# Reshaping a nanobody against a CENP-V/GFA domain protein

The target is a CENP-V/GFA domain-containing protein from leotiomyceta: MSEGGCFCGKVRYSISGEPVTTALCHCLDCRKISGSTYSTNMLVKEDDFKVLSGNAKTISKTADSNKTITSHFCGDCGSTMWRDGPTFPGLKILKVGTLDDVDALAKAKPTVELFAPTRVEWVNEIPGAAQKQTMS

The starting nanobody, numbered sequentially along the chain: QVQLVETGGGLVQAGGSLRLSCAASGNIKNLISMGWFRQAPGKQRELVAAITSSGKAYYADSVKGRFTISRDNTKGSVYLQMNSLKPEDTAVYYCAALALEPGVGYEYYWGRGTQVTVSS

The two are predicted to dock like this:
């Protein structure tokens, strides 16, 4: 069992079991959401995910393909902790950097890079990771 | 490696009911959720309803209160009870399954679709 939360500590969550996969996402939305070169994501089953305390605020975006993704963030400190949506019922897309374990990112070497053509040119691809044009 | 077969489509008058069934076969133990999408001529495919292995259901706003989704996890089957049908429900209905694929993430599997036609 692992726990995590937002920067200010008001929203807390836990995950149990093993993640489905860990992925980098180079898409422009992930850049805006993270304020960074890419996001590092852990896909977990909804049944393995629990909110322990606090209430995340949400913001949703619907793509041209009618795919809606909802970001869950702390309304007080702004940390985005997970995303989900009706196009992936039963999954949570967790931001690995919000886990409490200081080694979480080291343990979560991505096996997939999403939106690889958009990768910032000075960022190398991860050896052995699948390189995807888009989400899949 | 999941195959989906839809049954139960057909022609029905407005106000009527239909029950769609979808049977999954193959490697069904990795299914996260199953559900129904629909596509009317000239329109994009849209989610109608989905249900997770734990039984949580999701519905499009246009069908809430009229449609009910249910799932038999042991058989890998999903059912859509469609009541109070309207002409705008006319579409090809596709069964879909979302599966976890270790090392890849997730993948959708699609049925061939079944026609639902609601006459006025």
């Amino acid at each position: 069992m692992s726990e995590g939360g937002c920067f200010c500590g008001k929203v807390r969550y836990s995950i149990s079991g093993e993640p489905v996969t860990t992925a980098l996402c180079h898409c422009l939305d992930c850049r805006k959401i993270s304020g960074s070169t890419y996001s590092t994501n852990m896909l977990v089953k909804e049944d393995d995910f629990k909110v322990l305390s606090g209430n995340a605020k949400t913001i949703s975006k619907t793509a041209d393909s009618n795919k809606t993704i909802t970001s869950h963030f702390c309304g007080d400190c702004g940390s985005t902790m997970w995303r989900d949506g009706p196009t992936f019922p039963g999954l949570k897309i967790l931001k690995v950097g919000t886990l409490d374990d200081v080694d979480a990112l080291a343990k979560a070497k991505p096996t997939v890079e999403l939106f690889a053509p958009t990768r910032v040119e000075w960022v190398n691809e991860i050896p052995g990771a699948a390189q995807k044009q888009t989400m899949s | 490696q999941v195959q989906l077969v839809e049954t139960g489509g057909g022609l029905v008058q407005a106000g009527g009911s239909l029950r769609l069934s979808c049977a999954a076969s193959g490697n069904i133990k990795n299914l996260i959720s199953m559900g129904w999408f629909r596509q009317a001529p000239g329109k994009q495919r849209e989610l109608v309803a989905a249900i997770t292995s734990s039984g949580k259901a999701y519905y499009a706003d246009s069908v809430k209160g009229r449609f009910t989704i249910s799932r038999d996890n042991t058989k890998g089957s999903v059912y859509l009870q469609m009541n109070s049908l309207k002409p705008e429900d006319t579409a090809v209905y596709y069964c879909a399954a979302l599966a976890l694929e270790p090392g890849v993430g997730y993948e959708y599997y699609w049925g061939r679709g079944t026609q639902v036609t609601v006459s006025s």

Every structure and effect described here comes from computer prediction, not measurement.

1. The first substitution is T52F, in the binder's CDR2, where Thr52 rests against the target's Pro89. Is it bad news for predicted binding? Result: Yes, very bad news. The model cannot place the variant reliably on the target, probably because a phenyl ring needs more room than this spot offers. The starting design remains the reference, the best design so far.

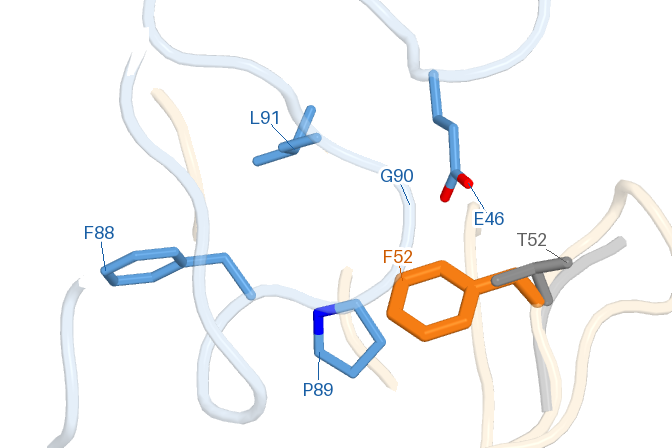
T52F overlaid on the reference pose near target Glu46, Pro89 and Gly90, with the old side chain gray, the new one orange and target residues blue. These views use one predicted model apiece and draw its polar contacts as dashes; only those that persist from model to model count as bonds in the text.

2. In the binder's CDR3, Val104 only grazes the target's Val112. Would V104Y make predicted binding worse or better? Result: Worse, so the reference stays. No dependable binding arrangement emerges. Tyrosine may be too bulky here, though the faint original contact offers little explanation.

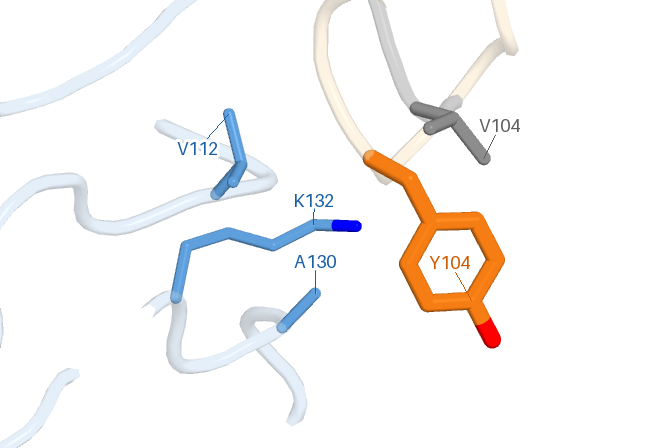
V104Y beside target Val112, Ala130 and Lys132.

3. The binder's Ser33, in CDR1, lies against target Pro89 and hydrogen-bonds to its backbone, while Gly105 in CDR3 brushes target Val20, Thr21 and Leu43. Do S33P and G105N leave the target more firmly bound in the model? Result: No, far less firmly, and both are dropped. The binder's placement becomes uncertain. Proline lacks serine's hydroxyl and asparagine may restrict a loop that glycine lets bend, so either could be responsible.

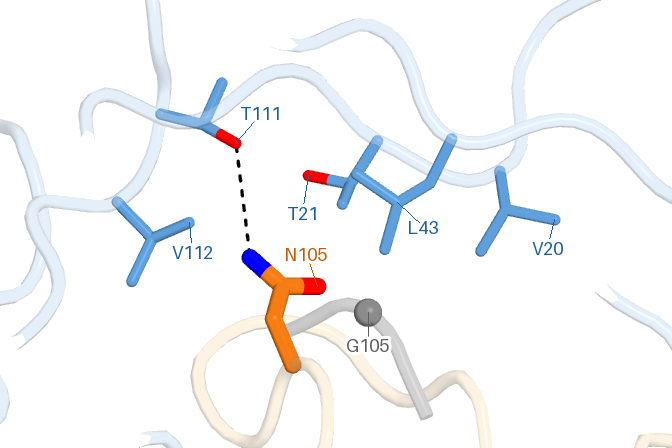
G105N near target Val20, Thr21 and Leu43.

4. The binder's Ile32 sits against target Gly90 and Leu91, and its Gly103 skims target Val20, Thr21, Thr111 and Val112. True or false: with I32V and G103K, predicted binding falls below the reference's. Result: False; it improves, and this becomes the reference. Val32 keeps the same partners, while Lys103 only brushes target Thr111, Val112 and Ala130. The binder's Leu100 gains contact with target Leu43, and its Ser33 stops packing against Pro89. The loops may settle better, but neither substitution can be singled out.

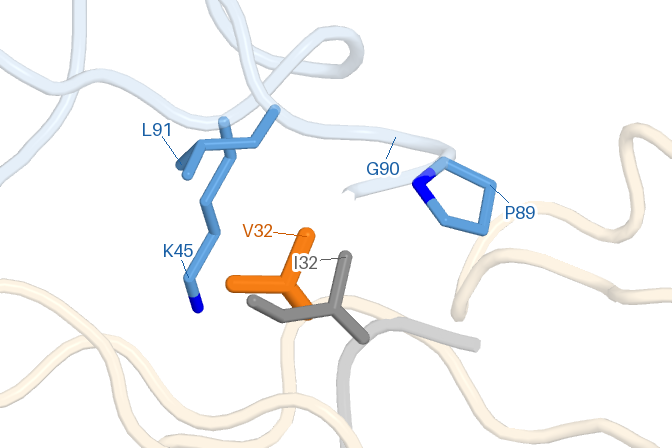
I32V next to target Lys45, Gly90 and Leu91.

5. On the binder, Ser53 grazes target Asp47, Lys56 forms a salt bridge with target Glu46, and Tyr108 leans on target Thr87 and hydrogen-bonds to its backbone. What is the predicted verdict on S53T, K56R and Y108E? Result: Neutral, so the reference is unchanged. Thr53 and Arg56 preserve the old contacts, while Glu108 pairs with target Lys67 and rests on Phe88. More of the binder meets Phe88, but its Tyr106 loses target Met135. Gains and losses plausibly cancel.

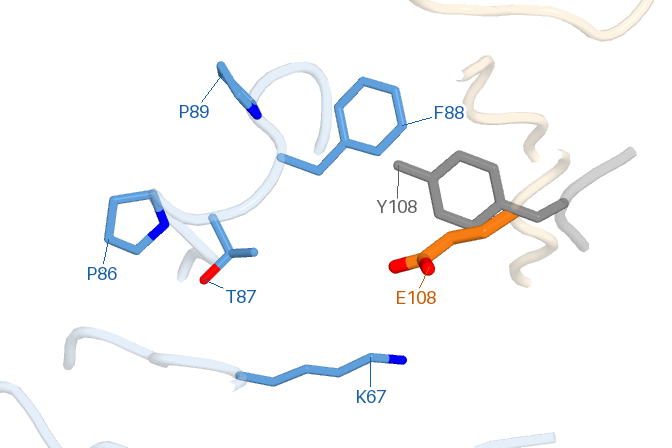
Y108E among target Lys67, Thr87 and Phe88.

6. In the binder's CDR3, Leu100 contacts target Leu43 and Leu91, Val104 lightly touches target Val112 and Lys132, and Tyr108 bonds to target Thr87. Is predicted binding worse or better with L100I, V104D and Y108F? Result: Much worse, and none is kept. Ile100 trades Leu43 for Val20, and Asp104 makes a salt bridge with Lys132. Phe108, lacking a hydroxyl, loses the hydrogen bond and most of its contact, and the binder's Tyr106 leaves Leu91. The new charge pair apparently cannot offset these losses.

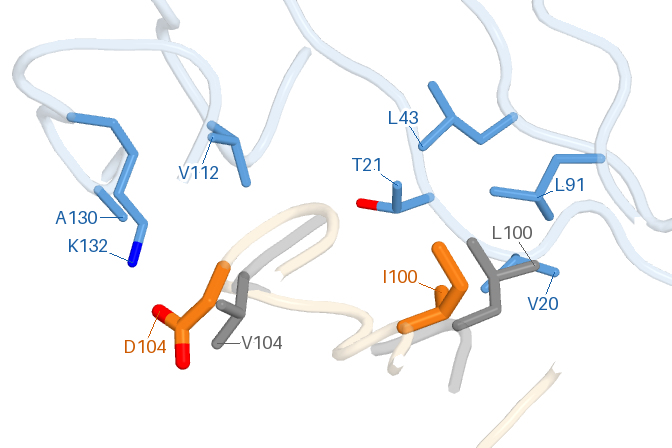
L100I and V104D with target Val20, Leu43, Leu91 and Lys132.

7. The next substitution, L100F, again replaces the binder leucine that touches target Leu43 and Leu91. Does it spell bad news for modelled binding? Result: Yes, a large setback, and leucine stays. The model finds no convincing complex. Both side chains are hydrophobic, which points to the ring's size or shape as the problem.

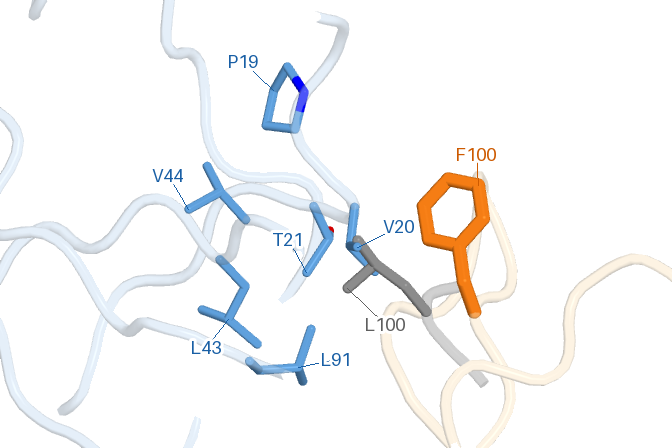
L100F near target Val20, Leu43 and Leu91.

8. The binder's Tyr58, in CDR2, hydrogen-bonds to target Glu46 and lies against Pro89. Its Gly105 skims target Thr21, Leu43 and Val112, and its Tyr108 bonds to target Thr87. Would Y58G, G105D and Y108F be expected to weaken or strengthen binding? Result: Weaken it greatly, so the reference holds. The binder has no well-defined position. Removing a ring and two hydroxyls while adding a charge near hydrophobic residues leaves several plausible causes.

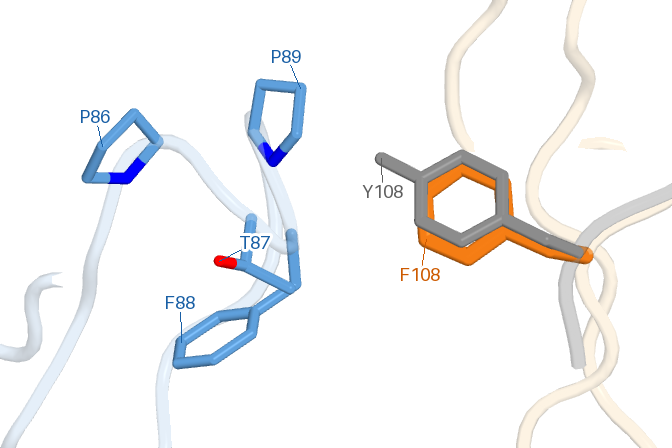
Y108F overlaid on the reference pose beside target Thr87 and Phe88.

9. The binder's Ser33 hydrogen-bonds to the backbone of target Pro89, and its Leu98, in CDR3, nestles against target Phe88 and Pro89. With S33Y and L98T, is the target predicted to be held more firmly? Result: No, much less firmly, and the pair is discarded. No reliable arrangement is found. Tyrosine may crowd the target's loop, while the shorter, more polar threonine probably covers it poorly.

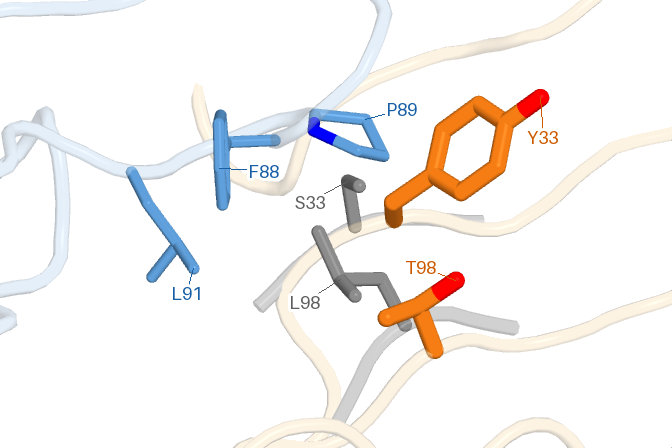
L98T and S33Y around target Phe88, Pro89 and Leu91.

10. In the binder's CDR1, Leu31 grazes target Lys45 and Val32 rests on target Gly90 and Leu91; in CDR3, Gly105 brushes target Thr21, Leu43 and Val112. True or false: L31V, V32T and G105R lower predicted binding. Result: True, by a wide margin, and the reference stands. The model cannot settle on a complex. Threonine brings a hydroxyl to a hydrophobic contact and arginine adds charged bulk, though the individual effects are unresolved.

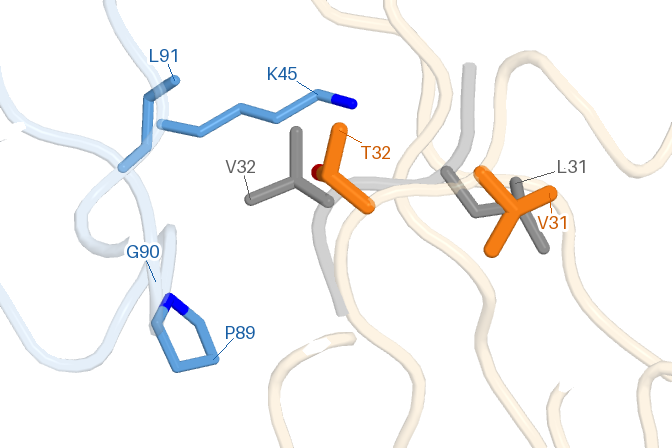
V32T and L31V overlaid on the reference pose near target Lys45, Gly90 and Leu91.

11. The binder's Ser33 bonds to the backbone of target Pro89, its Ser54 hydrogen-bonds to target Asp47, and its Gly105 skirts target Thr21, Leu43 and Val112. What is the model's verdict on S33Q, S54R and G105S? Result: Strongly detrimental, so none carries forward. Arginine could in principle pair with Asp47, yet no trustworthy placement appears. All three side chains grow, so crowding is a reasonable suspect.

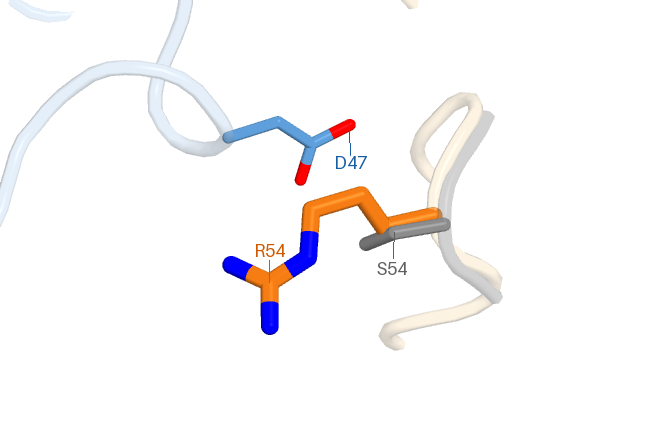
S54R overlaid on the reference pose beside target Asp47.

12. The binder's Lys103 makes only glancing contact with target Thr111, Val112 and Ala130. Is computed binding worse or better with K103F? Result: Better, and the variant becomes the reference. Phe103 packs against Thr111, and an uncharged ring likely covers this patch better than a flexible lysine. Elsewhere, the binder's Asn30, Ser53 and Leu100 gain contacts with target Val20, Asp47 and Val44, respectively, while its Tyr108 stops packing against Thr87.

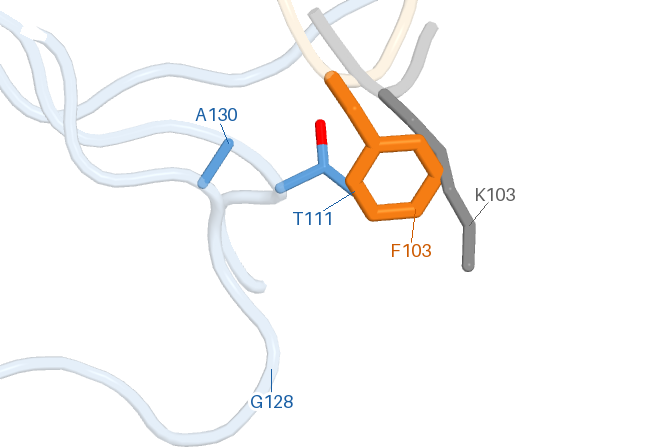
K103F by target Thr111, Gly128 and Ala130.

13. The binder's Ser33 hydrogen-bonds to the backbone of target Pro89 and its Thr52 to target Asp47, while Val104 skims target Val112, Leu114, Lys132 and Met135. Are S33G, T52S and V104P bad news for predicted binding? Result: No, good news, and all three enter the reference. The binder shifts on the target. Gly33 only grazes Pro89, Ser52 bonds to target Glu46, and Pro104 rests on Ala130 with backbone hydrogen bonds to Thr21 and Thr111. The binder's framework residues Glu46 and Leu47 now engage target Ser65 and Asn66, while some CDR1 contacts disappear. Smaller side chains and a stiffer CDR3 may together allow this new fit.

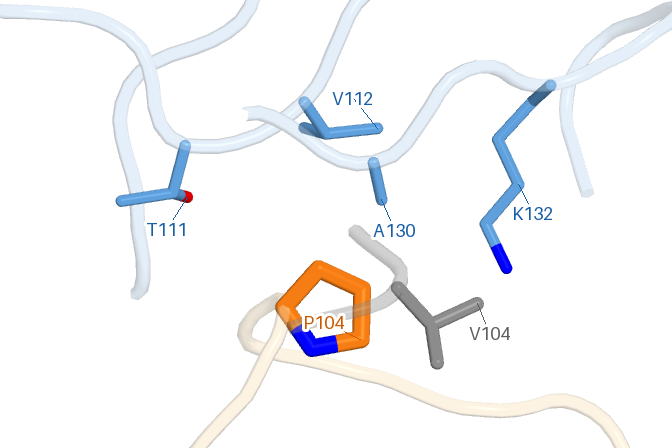
V104P near target Thr111, Val112 and Ala130, with the earlier binder overlaid on the variant's pose.

14. The binder's Leu100 now touches target Val20 and Lys45, while its Asn30 and Glu101 have no consistent partners. Would N30S, L100V and E101V make modelled binding worse or better? Result: Better, and this is the new reference. Val100 keeps Val20 but gives up Lys45, and Ser30 and Val101 still make no lasting contact. The contacts do not explain the gain.

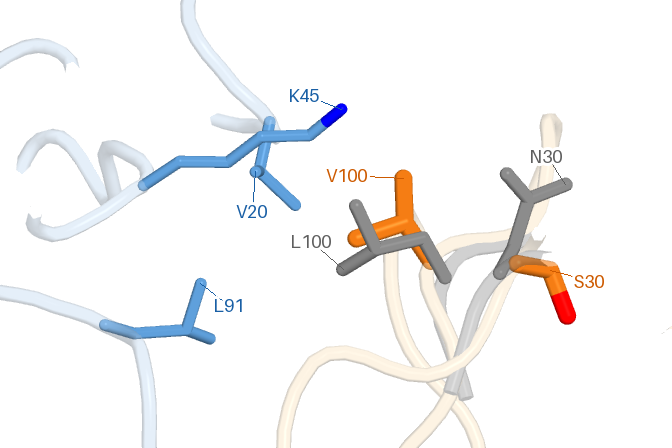
L100V and N30S with target Val20, Lys45 and Leu91.

15. The binder's Ser52 bonds to target Glu46, its Phe103 covers target Thr111 and Ala130, and its Tyr108 touches target Thr87 and Ser136, bonding to the Thr87 backbone. Do S52T, F103R and Y108R give a firmer predicted hold? Result: No, a looser one, so the reference stays. Thr52 keeps its bond and adds packing, and Arg108 bonds to the backbones of Thr87 and Ser136. Arg103, however, finds no stable partner, and the binder's Leu47, Pro104 and Tyr106 each lose a contact. Losing the ring at 103 may contribute, consistent with step 12.

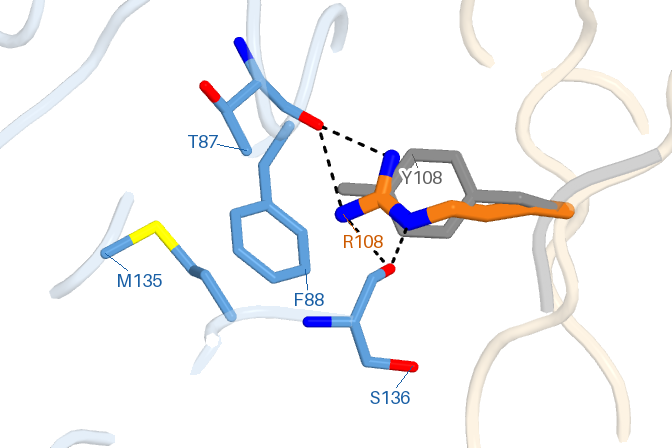
Y108R among target Thr87, Phe88 and Ser136.

16. The binder's Gly33 grazes target Pro89, its Tyr58 lies on target Gly85 and Pro86, and its Leu98 meets target Phe88, Pro89 and Leu91. True or false: G33Y, Y58V and L98V reduce expected binding. Result: True, sharply, and all are set aside. The model loses any clear placement. Added bulk at 33 may obstruct the target's loop, while the two valines may be too short to cover it.

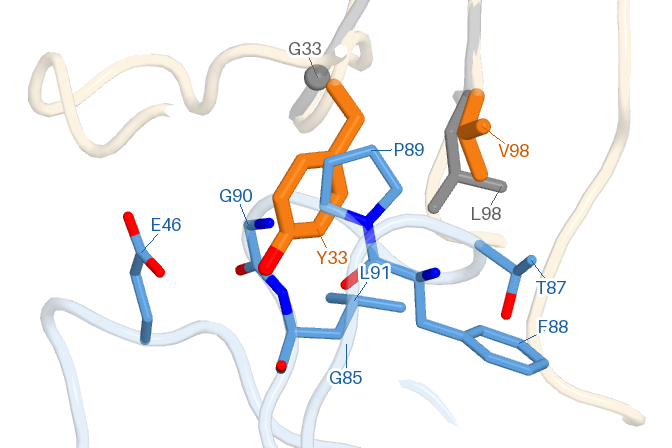
L98V and G33Y overlaid on the reference pose near target Phe88, Pro89 and Leu91.

17. The binder's Ser52 bonds to target Glu46, its Phe103 rests on target Thr111 and Ala130, and its Tyr106 contacts target Leu43 and Phe88 while bonding to the Met135 backbone. What is the computed verdict on S52E, F103W and Y106S? Result: Highly detrimental, leaving the reference in place. Glu52 puts a negative charge beside target Glu46, Trp103 packs only against Ala130, and Ser106 retains just faint contacts. Repulsion and lost hydrophobic packing are both likely contributors.

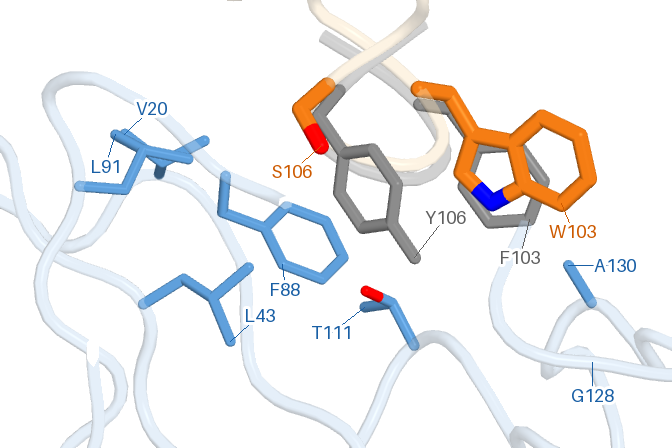
Y106S and F103W with target Leu43, Phe88, Thr111 and Ala130.

The best design is the one from step 14, predicted to bind far better than the start, with a confidently modelled interface. It carries N30S, I32V, S33G, T52S, L100V, E101V, G103F and V104P.

Its sequence is: QVQLVETGGGLVQAGGSLRLSCAASGNIKSLVGMGWFRQAPGKQRELVAAISSSGKAYYADSVKGRFTISRDNTKGSVYLQMNSLKPEDTAVYYCAALAVVPFPGYEYYWGRGTQVTVSS

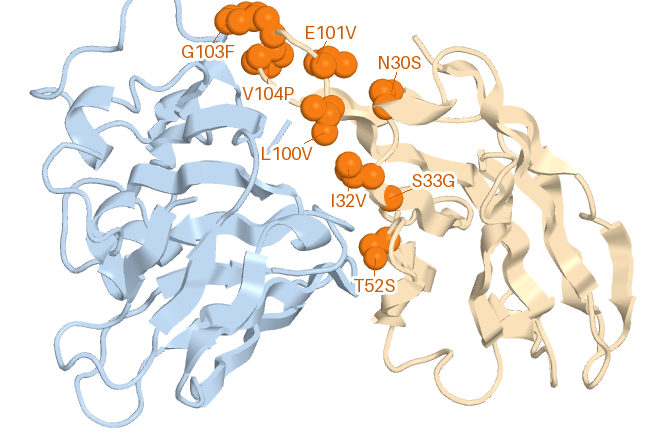
The final complex, with the target pale blue, the binder pale orange and side chains that differ from the start as orange spheres.

The predictions favor a binder that covers the target's Gly85 to Leu91 loop and neighboring Val20 and Leu43 with well-fitted hydrophobic side chains. On the binder, that means aromatic Tyr58 and Tyr106, leucine at 98, and compact valines at 32 and 100. Phenylalanine at 103 suits the target's Thr111 and Ala130 patch, with proline beside it at 104.

Polar contacts complete the modelled fit. The binder's small Ser52 and Ser54 bond to target Glu46, its Lys56 pairs with target Asp84, and its tyrosines at 106 and 108 bond to the target's backbone. Its framework Glu46 and Leu47 hold target Ser65 and Asn66.

The predictions argue against phenylalanine at binder positions 52 and 100, and tyrosine at 104. More tentatively, because these substitutions came in groups, they favor keeping 33 tiny and 105 as glycine, and avoiding both a negative charge at 52 and shorter side chains at 58, 98 and 106.